# Fitting a nanobody to CheW

How can a nanobody grip a surface where exposed hydrocarbon, backbone groups and charged side chains lie side by side? This site on the chemotaxis protein CheW, from Bacteroidota, poses that problem with its mix of strands, loops and a little helix. Every structure and binding effect described here is computed, not measured.

Target: MEKLNSYLTFKLGNETFAANVTHVLHILGVPEITKMPNSPDYVLGVMNLRGQVLPVIDPHPRFKIKPQETTKNTCIVVLEITINDEKFQIGSLMDSVQEVIEVDKANILPPPELGTEYNSKYIEGVIQKGEKFILILNITQVFSELSSDIK

Starting nanobody: DVQLVESGGGLVQPGGSLRLSCAYSGSFDIIAYIDWYRQAPGKERELVAGISLLSRLRADSTNYADSVKGRFTISRDSAKNTVYLQMNSLKPEDTAVYYCNADVFLSGQPYNYWGQGTQVTVSS

Predicted structure:
């Protein structure tokens, strides 16, 4: 009950999403990305972060959202995910980052059953902020399936 | 604009300690990360340590260059808008100008800022 959770909010298209900051290692402006030949279209390439090379992924297709043109707000959210007891770092391209919010778990709503265009396994909850909803991502579910596709 | 002001540098004998401060102020929505870099005369600027300001609960919110692990500790005081670098067991090789660097977001736009630096000299 006393546990507050911090969420990073960000945009993909017109939709607002959130990720628990426990998964977020860094956020930064878009660096130089080196394209990798013969990779899936959603893999933008690799980047260097503090001497580490990590893949950069475009999550828009996973949510059936049209990719956006790069703007001055475009950024990379660096995420840590665990797949088969191994930790991986990935950069994820976001249209913008908005804020970090503190949310009591009791105030997190279940995903609405309407709005069937969302794949519900990728959404673990909803935060209502005024008249808008923020969709909380299941980061492990969203990104763990990508490792099997990359192979 | 965000301003970063380093302080706490000085002259110290080998084996001594110093505590550097990086105070940040100005207009921002998010300060995501603060790093300490150092630059010795005739050398390139190198990363020393960094701390995420996004997650107060992450155990892995800090990172260190191999050359300073076990001797340097980075920490924060959110109430004072300040990040600290505690430097113990100082060696002559640690002599450099130390800079802090911040990744900042304002109105959805990313920015990167540097401080002016503070001199650390380790000399017998």
């Amino acid at each position: 009950m006393e546990k507050l959770n911090s969420y990073l909010t960000f945009k993909l298209g017109n939709e607002t999403f959130a990720a628990n900051v426990t998964h977020v290692l860094h956020i930064l402006g878009v660096p130089e990305i080196t394209k990798m030949p013969n990779s899936p279209d959603y893999v933008l390439g690799v980047m260097n972060l503090r001497g580490q090379v990590l893949p950069v992924i475009d999550p828009h297709p996973r949510f059936k959202i049209k990719p956006q043109e790069t703007t001055k707000n475009t950024c990379i959210v660096v995420l840590e995910i665990t797949i088969n007891d191994e930790k991986f770092q990935i950069g994820s391209l976001m249209d913008s980052v908005q804020e970090v919010i503190e949310v009591d778990k009791a105030n997190i709503l279940p995903p609405p059953e309407l709005g069937t265009e969302y794949n519900s396994k990728y959404i673990e909850g909803v935060i209502q902020k005024g008249e808008k909803f923020i969709l909380i991502l299941n980061i492990t579910q969203v990104f763990s399936e990508l490792s099997s596709d990359i192979k | 604009d965000v301003q970063l002001v380093e302080s706490g540098g000085g002259l110290v004998q080998p084996g001594g300690s110093l505590r550097l401060s990086c105070a940040y102020s100005g207009s921002f929505d998010i300060i995501a990360y603060i790093d300490w870099y150092r630059q010795a005369p005739g050398k390139e600027r190198e990363l020393v340590a960094g701390i995420s300001l996004l997650s107060r609960l992450r155990a892995d919110s800090t990172n260190y260059a191999d050359s300073v692990k076990g001797r340097f500790t980075i920490s924060r005081d959110s109430a004072k808008n300040t990040v600290y670098l505690q430097m113990n067991s100082l060696k002559p090789e640690d002599t450099a100008v130390y800079y802090c660097n911040a990744d900042v977001f304002l109105s959805g736009q990313p920015y990167n800022y540097w401080g002016q630096g503070t001199q650390v000299t380790v000399s017998s």

Numbering runs sequentially along each chain and follows no antibody scheme. Swaps are always in the binder. Each trial modifies the parent, the best design so far, and its swaps are dropped unless it becomes the new parent.

## Trial 1

Problem: In CDR1, Tyr33 rests against target His26 and Arg50. In CDR3, Phe105 covers target Ile27, Leu28, Cys75 and Val97. Would Tyr33→Ser/Phe105→Leu hurt predicted binding?

Solution: No, it is predicted to help, and this becomes the parent. Ser33 hydrogen-bonds to His26, while Leu105 keeps only Val97. Binder Tyr37 gains a hydrogen bond to Arg50, perhaps because removing the ring at 33 makes room. Neither swap can be credited alone.

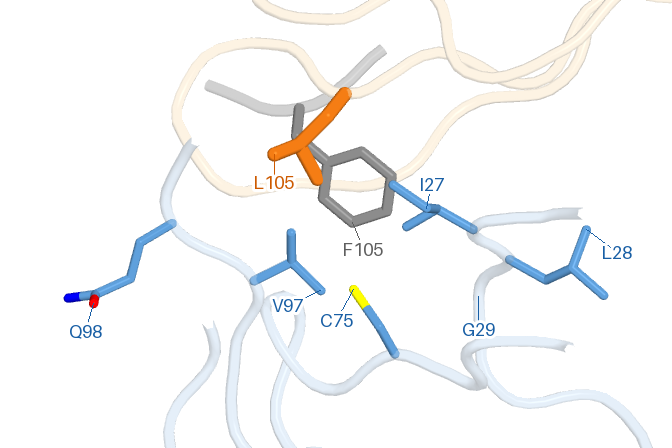
Phe105→Leu near target Ile27, Leu28, Cys75 and Val97, with the old side chain gray, the new one orange and target residues blue. Here and below, any dashes link polar atoms that lie close in one sampled model; a bond that most other predictions lack is treated as absent in the text.

## Trial 2

Problem: Ser55 in CDR2 grazes target Ser6 and Val21. What happens to modelled binding with Ser55→Asn?

Solution: Predicted binding stays level, so the parent stands. Asn55 settles against Val21, but binder Arg58 nears target Lys105, and repulsion may cancel the gain.

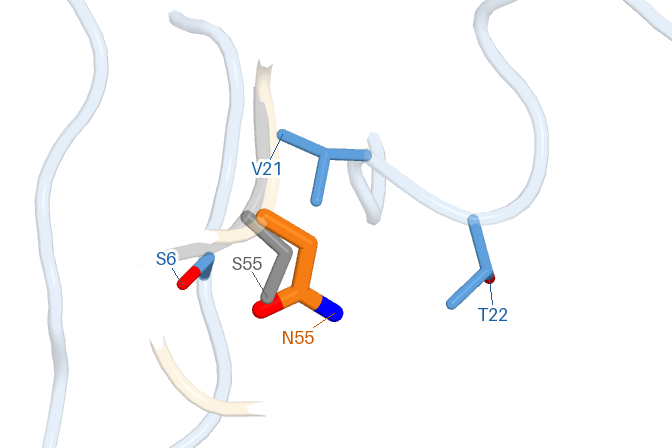
Ser55→Asn beside target Ser6, Val21 and Thr22.

## Trial 3

Problem: In CDR3, Asp103 hydrogen-bonds to target His26 and forms a salt bridge with Arg50. Leu105 meets target Val97, and Gly108 brushes Asn73. Will Asp103→Thr/Leu105→Val/Gly108→Tyr strengthen predicted binding?

Solution: No, it is expected to weaken. Val105 meets target Ile27, and Tyr108 reaches Asn73 and Gln98. Both of the aspartate's bonds vanish, as does binder Ser33's bond to His26, and these losses probably outweigh the new packing.

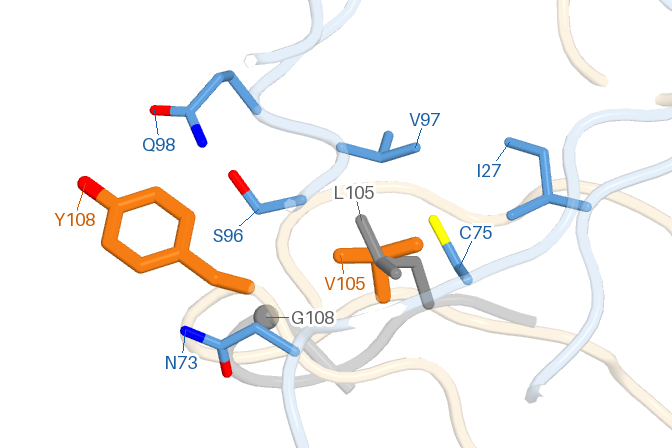
Leu105→Val/Gly108→Tyr near target Ile27, Asn73, Val97 and Gln98.

## Trial 4

Problem: Ala32 in CDR1 lies against target Ile27. Would Ala32→Val harm the modelled grip?

Solution: Yes, it is predicted to hurt. Val32 touches both His26 and Ile27, so lost contact is not the explanation. A branched side chain may crowd this strand.

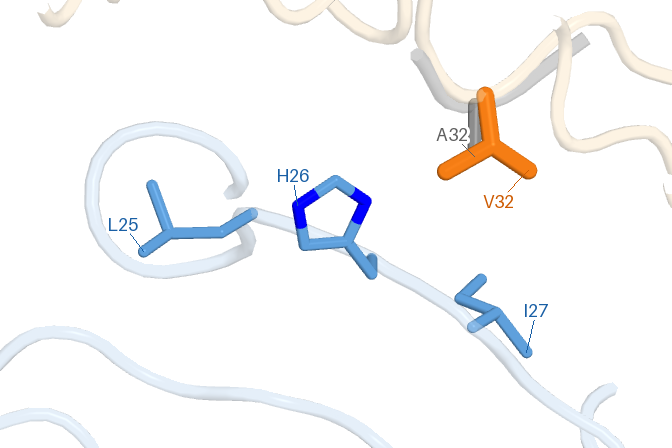
Ala32→Val beside target Leu25, His26 and Ile27.

## Trial 5

Problem: Asn101 in CDR3 leans on target Arg50. How does predicted binding respond to Asn101→Arg?

Solution: It deteriorates in the model. Arg101 places a positive charge beside Arg50, and the two probably repel.

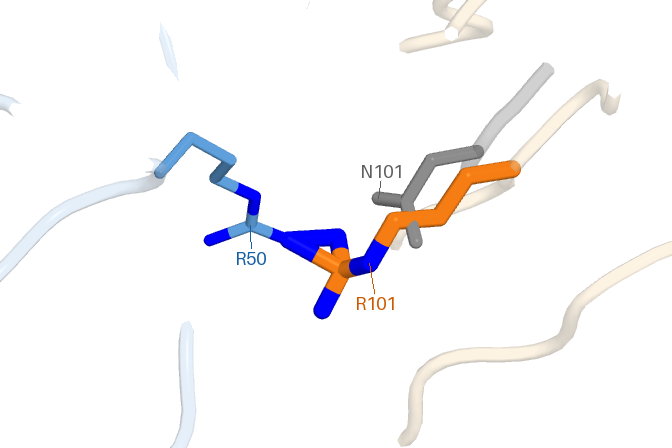
Asn101→Arg next to target Arg50.

## Trial 6

Problem: Asp103 bonds with both target His26 and Arg50. Will Asp103→Met let the modelled binder engage more strongly?

Solution: No, predicted binding is far weaker, and the binder cannot be placed reliably. Methionine, like threonine before it, lacks the carboxylate that seems to anchor this spot.

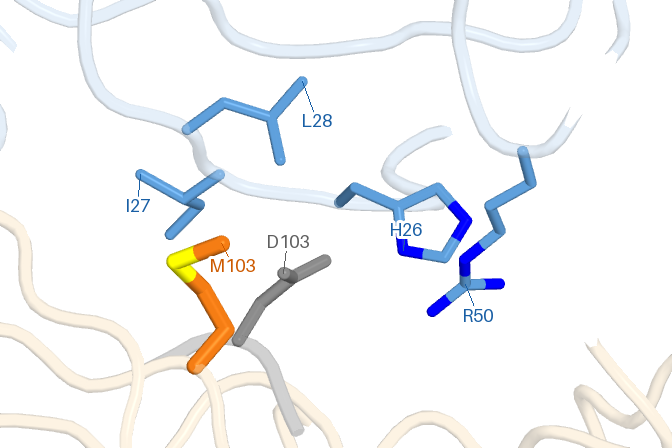
Asp103→Met near target His26, Leu28 and Arg50.

## Trial 7

Problem: Arg56 in CDR2 forms a salt bridge with target Glu102, and Gln109 in CDR3 lies along target Lys72. Is Arg56→Glu/Gln109→Arg expected to hurt binding?

Solution: Yes, predicted binding suffers. Glu56 makes no lasting contact, and Arg109 sets a like charge against Lys72. Either the lost attraction or the new repulsion could be responsible.

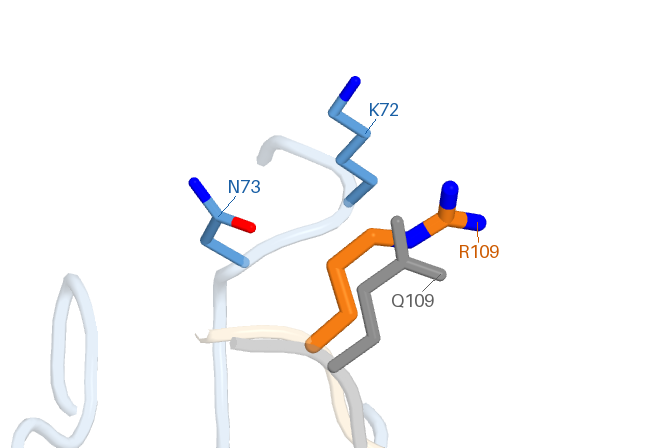
Gln109→Arg beside target Lys72 and Asn73.

## Trial 8

Problem: In CDR2, Ser52 hydrogen-bonds to the backbone of target Val24, and Leu54 nestles against Val21 and Val24. Gln109 touches target Lys72. What happens to modelled binding with Ser52→Tyr/Leu54→Val/Gln109→Glu?

Solution: Predicted binding deteriorates. Tyr52 meets target Leu25, and Glu109 stays against Lys72 without forming a salt bridge. Val54, perhaps too short, loses its hold on the target, though its share of the decline is uncertain.

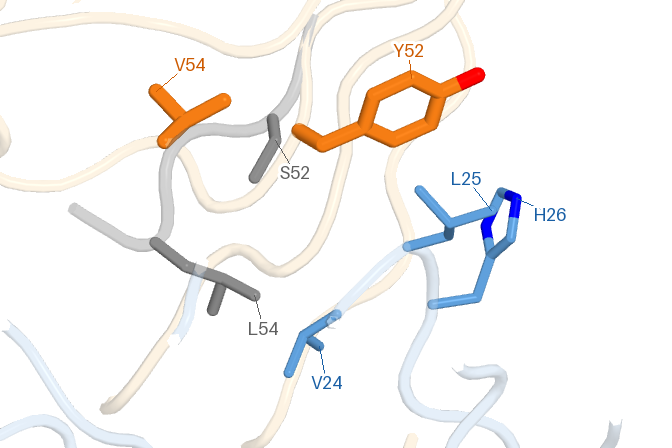
Ser52→Tyr/Leu54→Val near target Val24, Leu25 and His26, with the old binder laid onto the new pose.

## Trial 9

Problem: Ser52 offers its hydroxyl to the backbone of target Val24. Will Ser52→Ala tighten predicted binding?

Solution: Yes, the binder is predicted to engage more strongly, and it becomes the parent. Ala52 gives up the hydrogen bond and sits against target Leu25. Binder Ala32 gains contact with His26, and Asp103 with Leu28. A methyl group may suit this nonpolar neighbour better, since a partly buried hydroxyl must shed water.

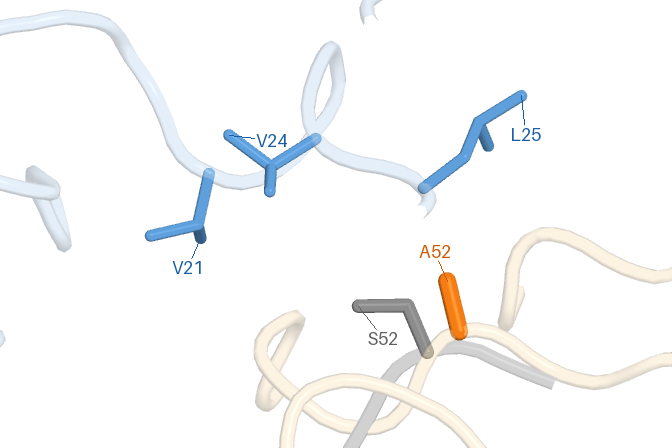
Ser52→Ala near target Val21, Val24 and Leu25.

## Trial 10

Problem: Leu54 now touches target Val21, Val24 and Val100. Would Leu54→Ile hurt how the modelled binder sticks?

Solution: Yes, it is expected to hurt. Ile54 meets the same valines, but binder Tyr37 loses its hydrogen bond to target Arg50. Branching nearer the backbone may shift how the binder sits.

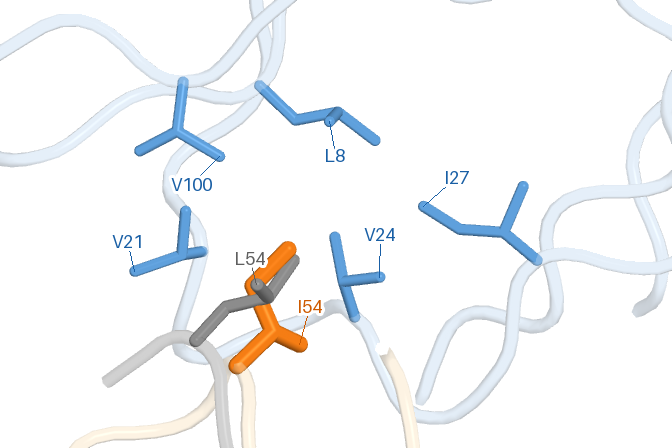
Leu54→Ile among target Val21, Val24 and Val100.

## Trial 11

Problem: Ile30 in CDR1 rests on target Glu99 and Val100. What does Ile30→Val do to predicted binding?

Solution: Binding declines in the model. Val30 keeps only Val100, while target Arg50 loses its hydrogen bond with binder Tyr37 and its contact with Asn101. Isoleucine's extra reach may help seat the whole interface.

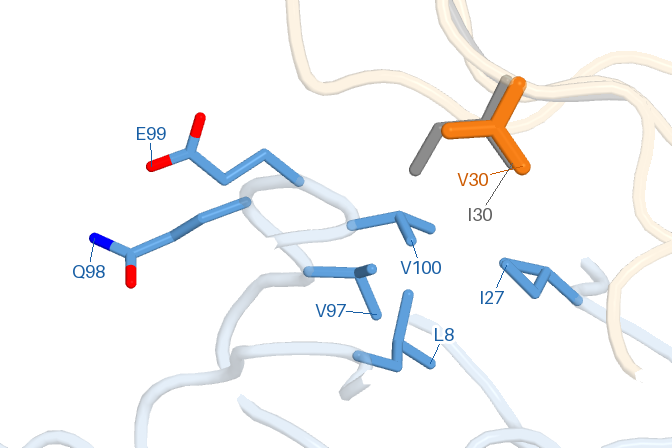
Ile30→Val beside target Glu99 and Val100.

## Trial 12

Problem: Ser33 hydrogen-bonds to target His26, and Val104 in CDR3 skims target Ile27. Will Ser33→Leu/Val104→Trp give stronger computed binding?

Solution: No, it is predicted to be much weaker, with no trustworthy placement. Leucine cannot make serine's hydrogen bond and both swaps add bulk, so either could be the cause.

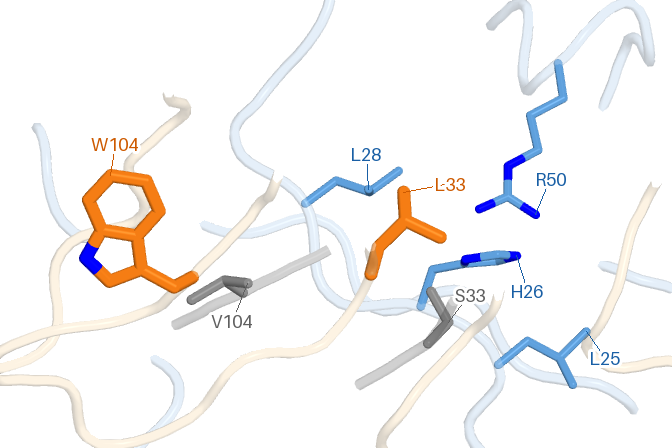
Ser33→Leu/Val104→Trp near target Leu25, His26, Leu28 and Arg50.

## Trial 13

Problem: Ser107 in CDR3 makes glancing contact with target Asn73. Would Ser107→Leu damage predicted binding?

Solution: Yes, it is predicted to hurt badly, and the binding arrangement becomes uncertain. So light a contact does not explain the drop. The loop may need a small or polar residue here to keep its shape.

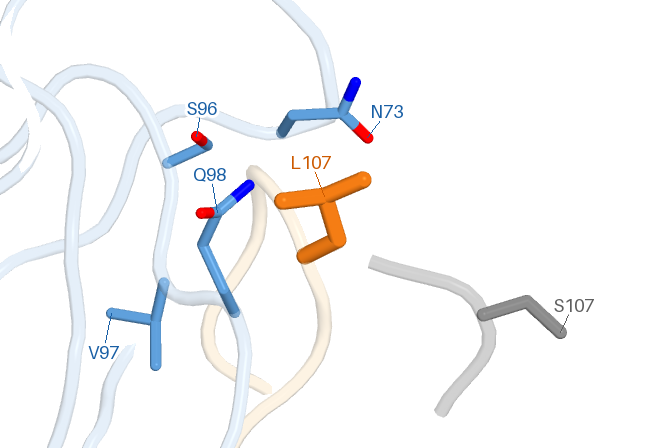
Ser107→Leu near target Asn73, Val97 and Gln98, with the variant laid onto the earlier design's pose.

## Trial 14

Problem: Ile34 in CDR1 has no persistent target contact. In CDR2, Ser55 grazes target Val21 and Thr22, and Leu57 touches target Glu2. What happens to modelled binding with Ile34→Val/Ser55→Asn/Leu57→Asp?

Solution: Predicted binding improves, making this the parent. Asn55 lies against Thr22 and hydrogen-bonds to its backbone. Val34 and Asp57 stay off the target, and binder Leu54 lets go of Val24. The new bond may help, but Ser55→Asn alone was neutral in trial 2, so the other swaps or the changed parent probably matter.

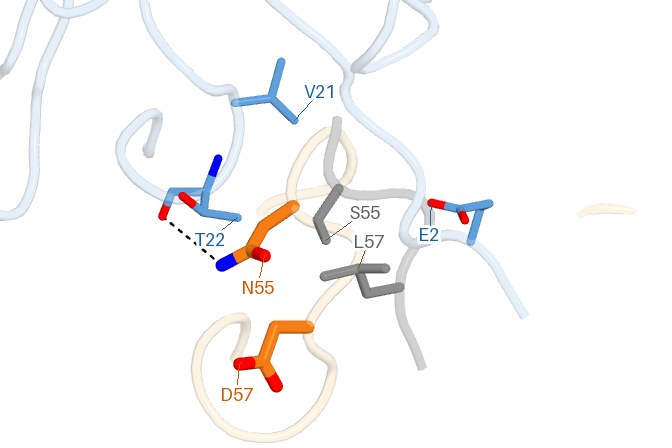
Ser55→Asn/Leu57→Asp near target Glu2, Val21 and Thr22.

## Trial 15

Problem: Ala32 fits against target His26 and Ile27, and Leu105 against Val97. Will Ala32→Met/Leu105→Val strengthen the modelled grip?

Solution: No, a far weaker grip is predicted, and no dependable pose emerges. Crowding at 32 would agree with trial 4, but shortening residue 105 may also contribute.

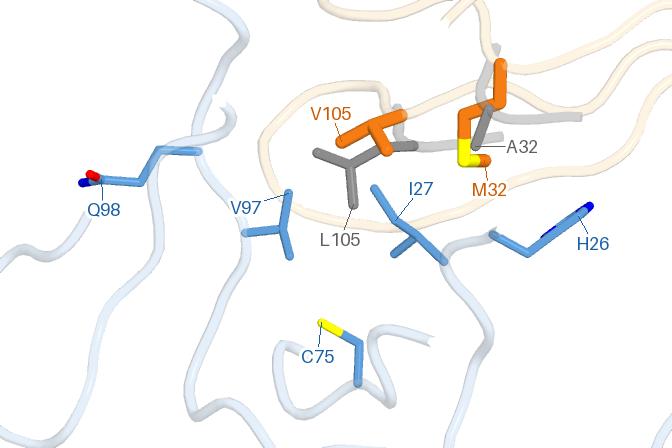
Ala32→Met/Leu105→Val near target His26, Ile27 and Val97.

## Trial 16

Problem: Asp35 in CDR1 lightly touches target His26 and Arg50. Ala52 meets target Leu25, and Leu54 meets Val21 and Val100. Would Asp35→Tyr/Ala52→Ser/Leu54→His hurt predicted binding?

Solution: Yes, it is expected to hurt greatly. Tyr35 hydrogen-bonds to His26 and Arg50, Ser52 to the Leu25 backbone, and the His54 backbone to that of target Val24. Yet residue 54 leaves Val21 and Val100, and binder Ala32, Tyr37 and Asn55 lose packing. The new bonds apparently cannot repay the poorer fit.

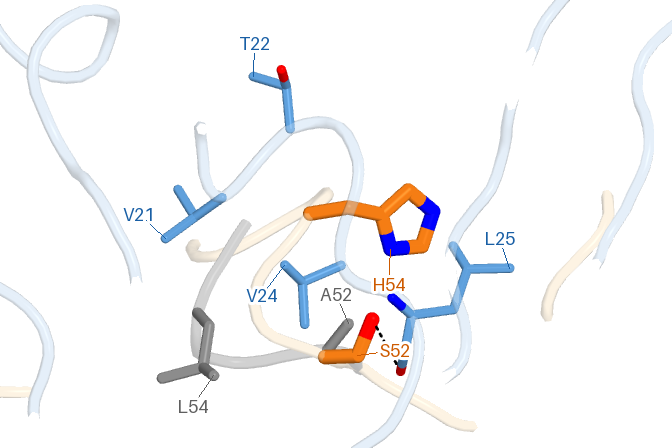
Ala52→Ser/Leu54→His near target Val21, Thr22, Val24 and Leu25, with the old binder laid onto the new pose.

## Trial 17

Problem: Ser33 hydrogen-bonds to target His26, and Asn101 touches target Arg50. How does modelled binding change with Ser33→Asp/Asn101→Gln?

Solution: Predicted binding worsens. Asp33 keeps the bond to His26 and Gln101 makes one to Arg50. However, Arg50 loses its hydrogen bond with binder Tyr37 and its contact with Trp114, suggesting that the larger side chains disturb its seating.

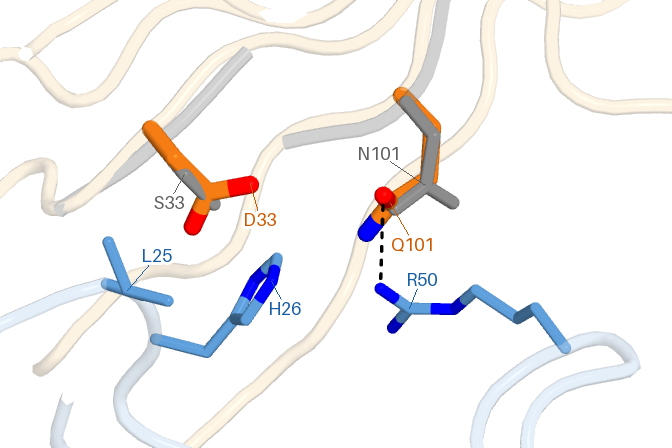
Ser33→Asp/Asn101→Gln beside target His26 and Arg50.

## Trial 18

Problem: Leu54 touches target Val21 and Val100, Asn55 bonds to the Thr22 backbone, and Arg56 pairs with Glu102. Will Leu54→Ile/Asn55→Ile/Arg56→Pro increase predicted affinity?

Solution: No, it is predicted to fall sharply. Ile54 adds target Leu8 and Val24, Ile55 meets Val21 and Thr22, and Pro56 meets Ser6. The hydrogen bond and salt bridge disappear, and binder Asn101 and Trp114 part from target Arg50. Extra nonpolar contact seems a poor substitute, and proline may distort the loop.

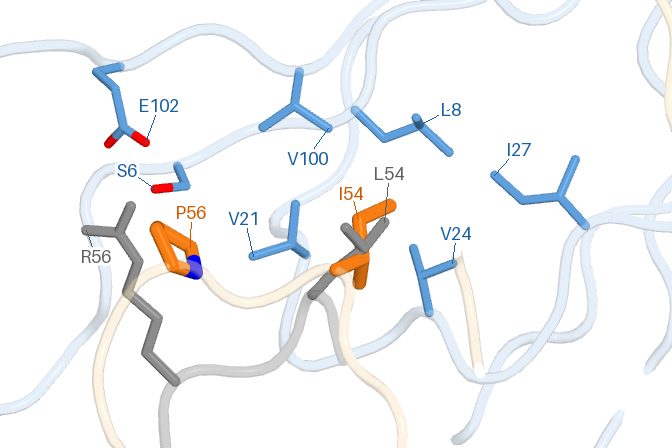
Leu54→Ile/Arg56→Pro near target Ser6, Leu8, Val21, Val100 and Glu102.

## What CheW wants from a binder

The best design comes from trial 14 and carries Tyr33→Ser/Ile34→Val/Ser52→Ala/Ser55→Asn/Leu57→Asp/Phe105→Leu. It is predicted to bind far better than the start, with a confidently modelled interface.

Final nanobody: DVQLVESGGGLVQPGGSLRLSCAYSGSFDIIASVDWYRQAPGKERELVAGIALLNRDRADSTNYADSVKGRFTISRDSAKNTVYLQMNSLKPEDTAVYYCNADVLLSGQPYNYWGQGTQVTVSS

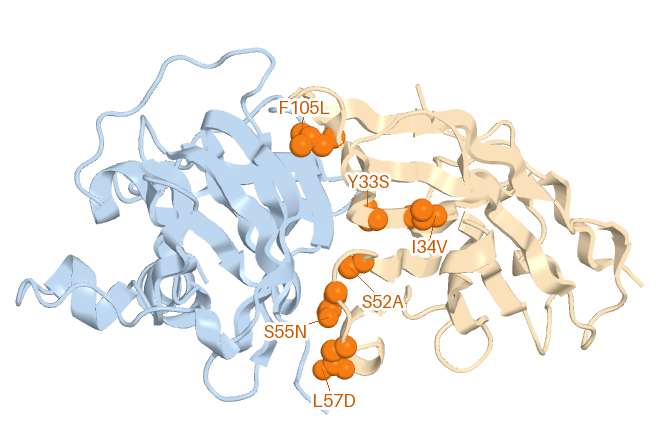
The whole final complex, with the target pale blue, the binder pale orange and the side chains that differ from the start as orange spheres.

Around target His26 and Arg50, the predictions favor a compact polar network. Binder Asp103 bonds to both and Ser33 to His26, while Asn101 and framework Tyr37 and Trp114 surround Arg50.

For the nonpolar surface, they favor side chains of well-matched size: alanine at binder position 32 against target Ile27, alanine at 52 against Leu25, isoleucine at 30 along Glu99, and leucine at 54 against Val21 and Val100. Leu105 on target Val97, Asn55 at the Thr22 backbone and Arg56 opposite Glu102 also belong to the favored design, though their separate benefits are unproven.

The predictions disfavor removing the carboxylate at 103, placing positive charge beside target Arg50 or possibly Lys72, and adding bulk at 32 or 107. Added contacts are a poor guide when they come at the expense of the network around Arg50.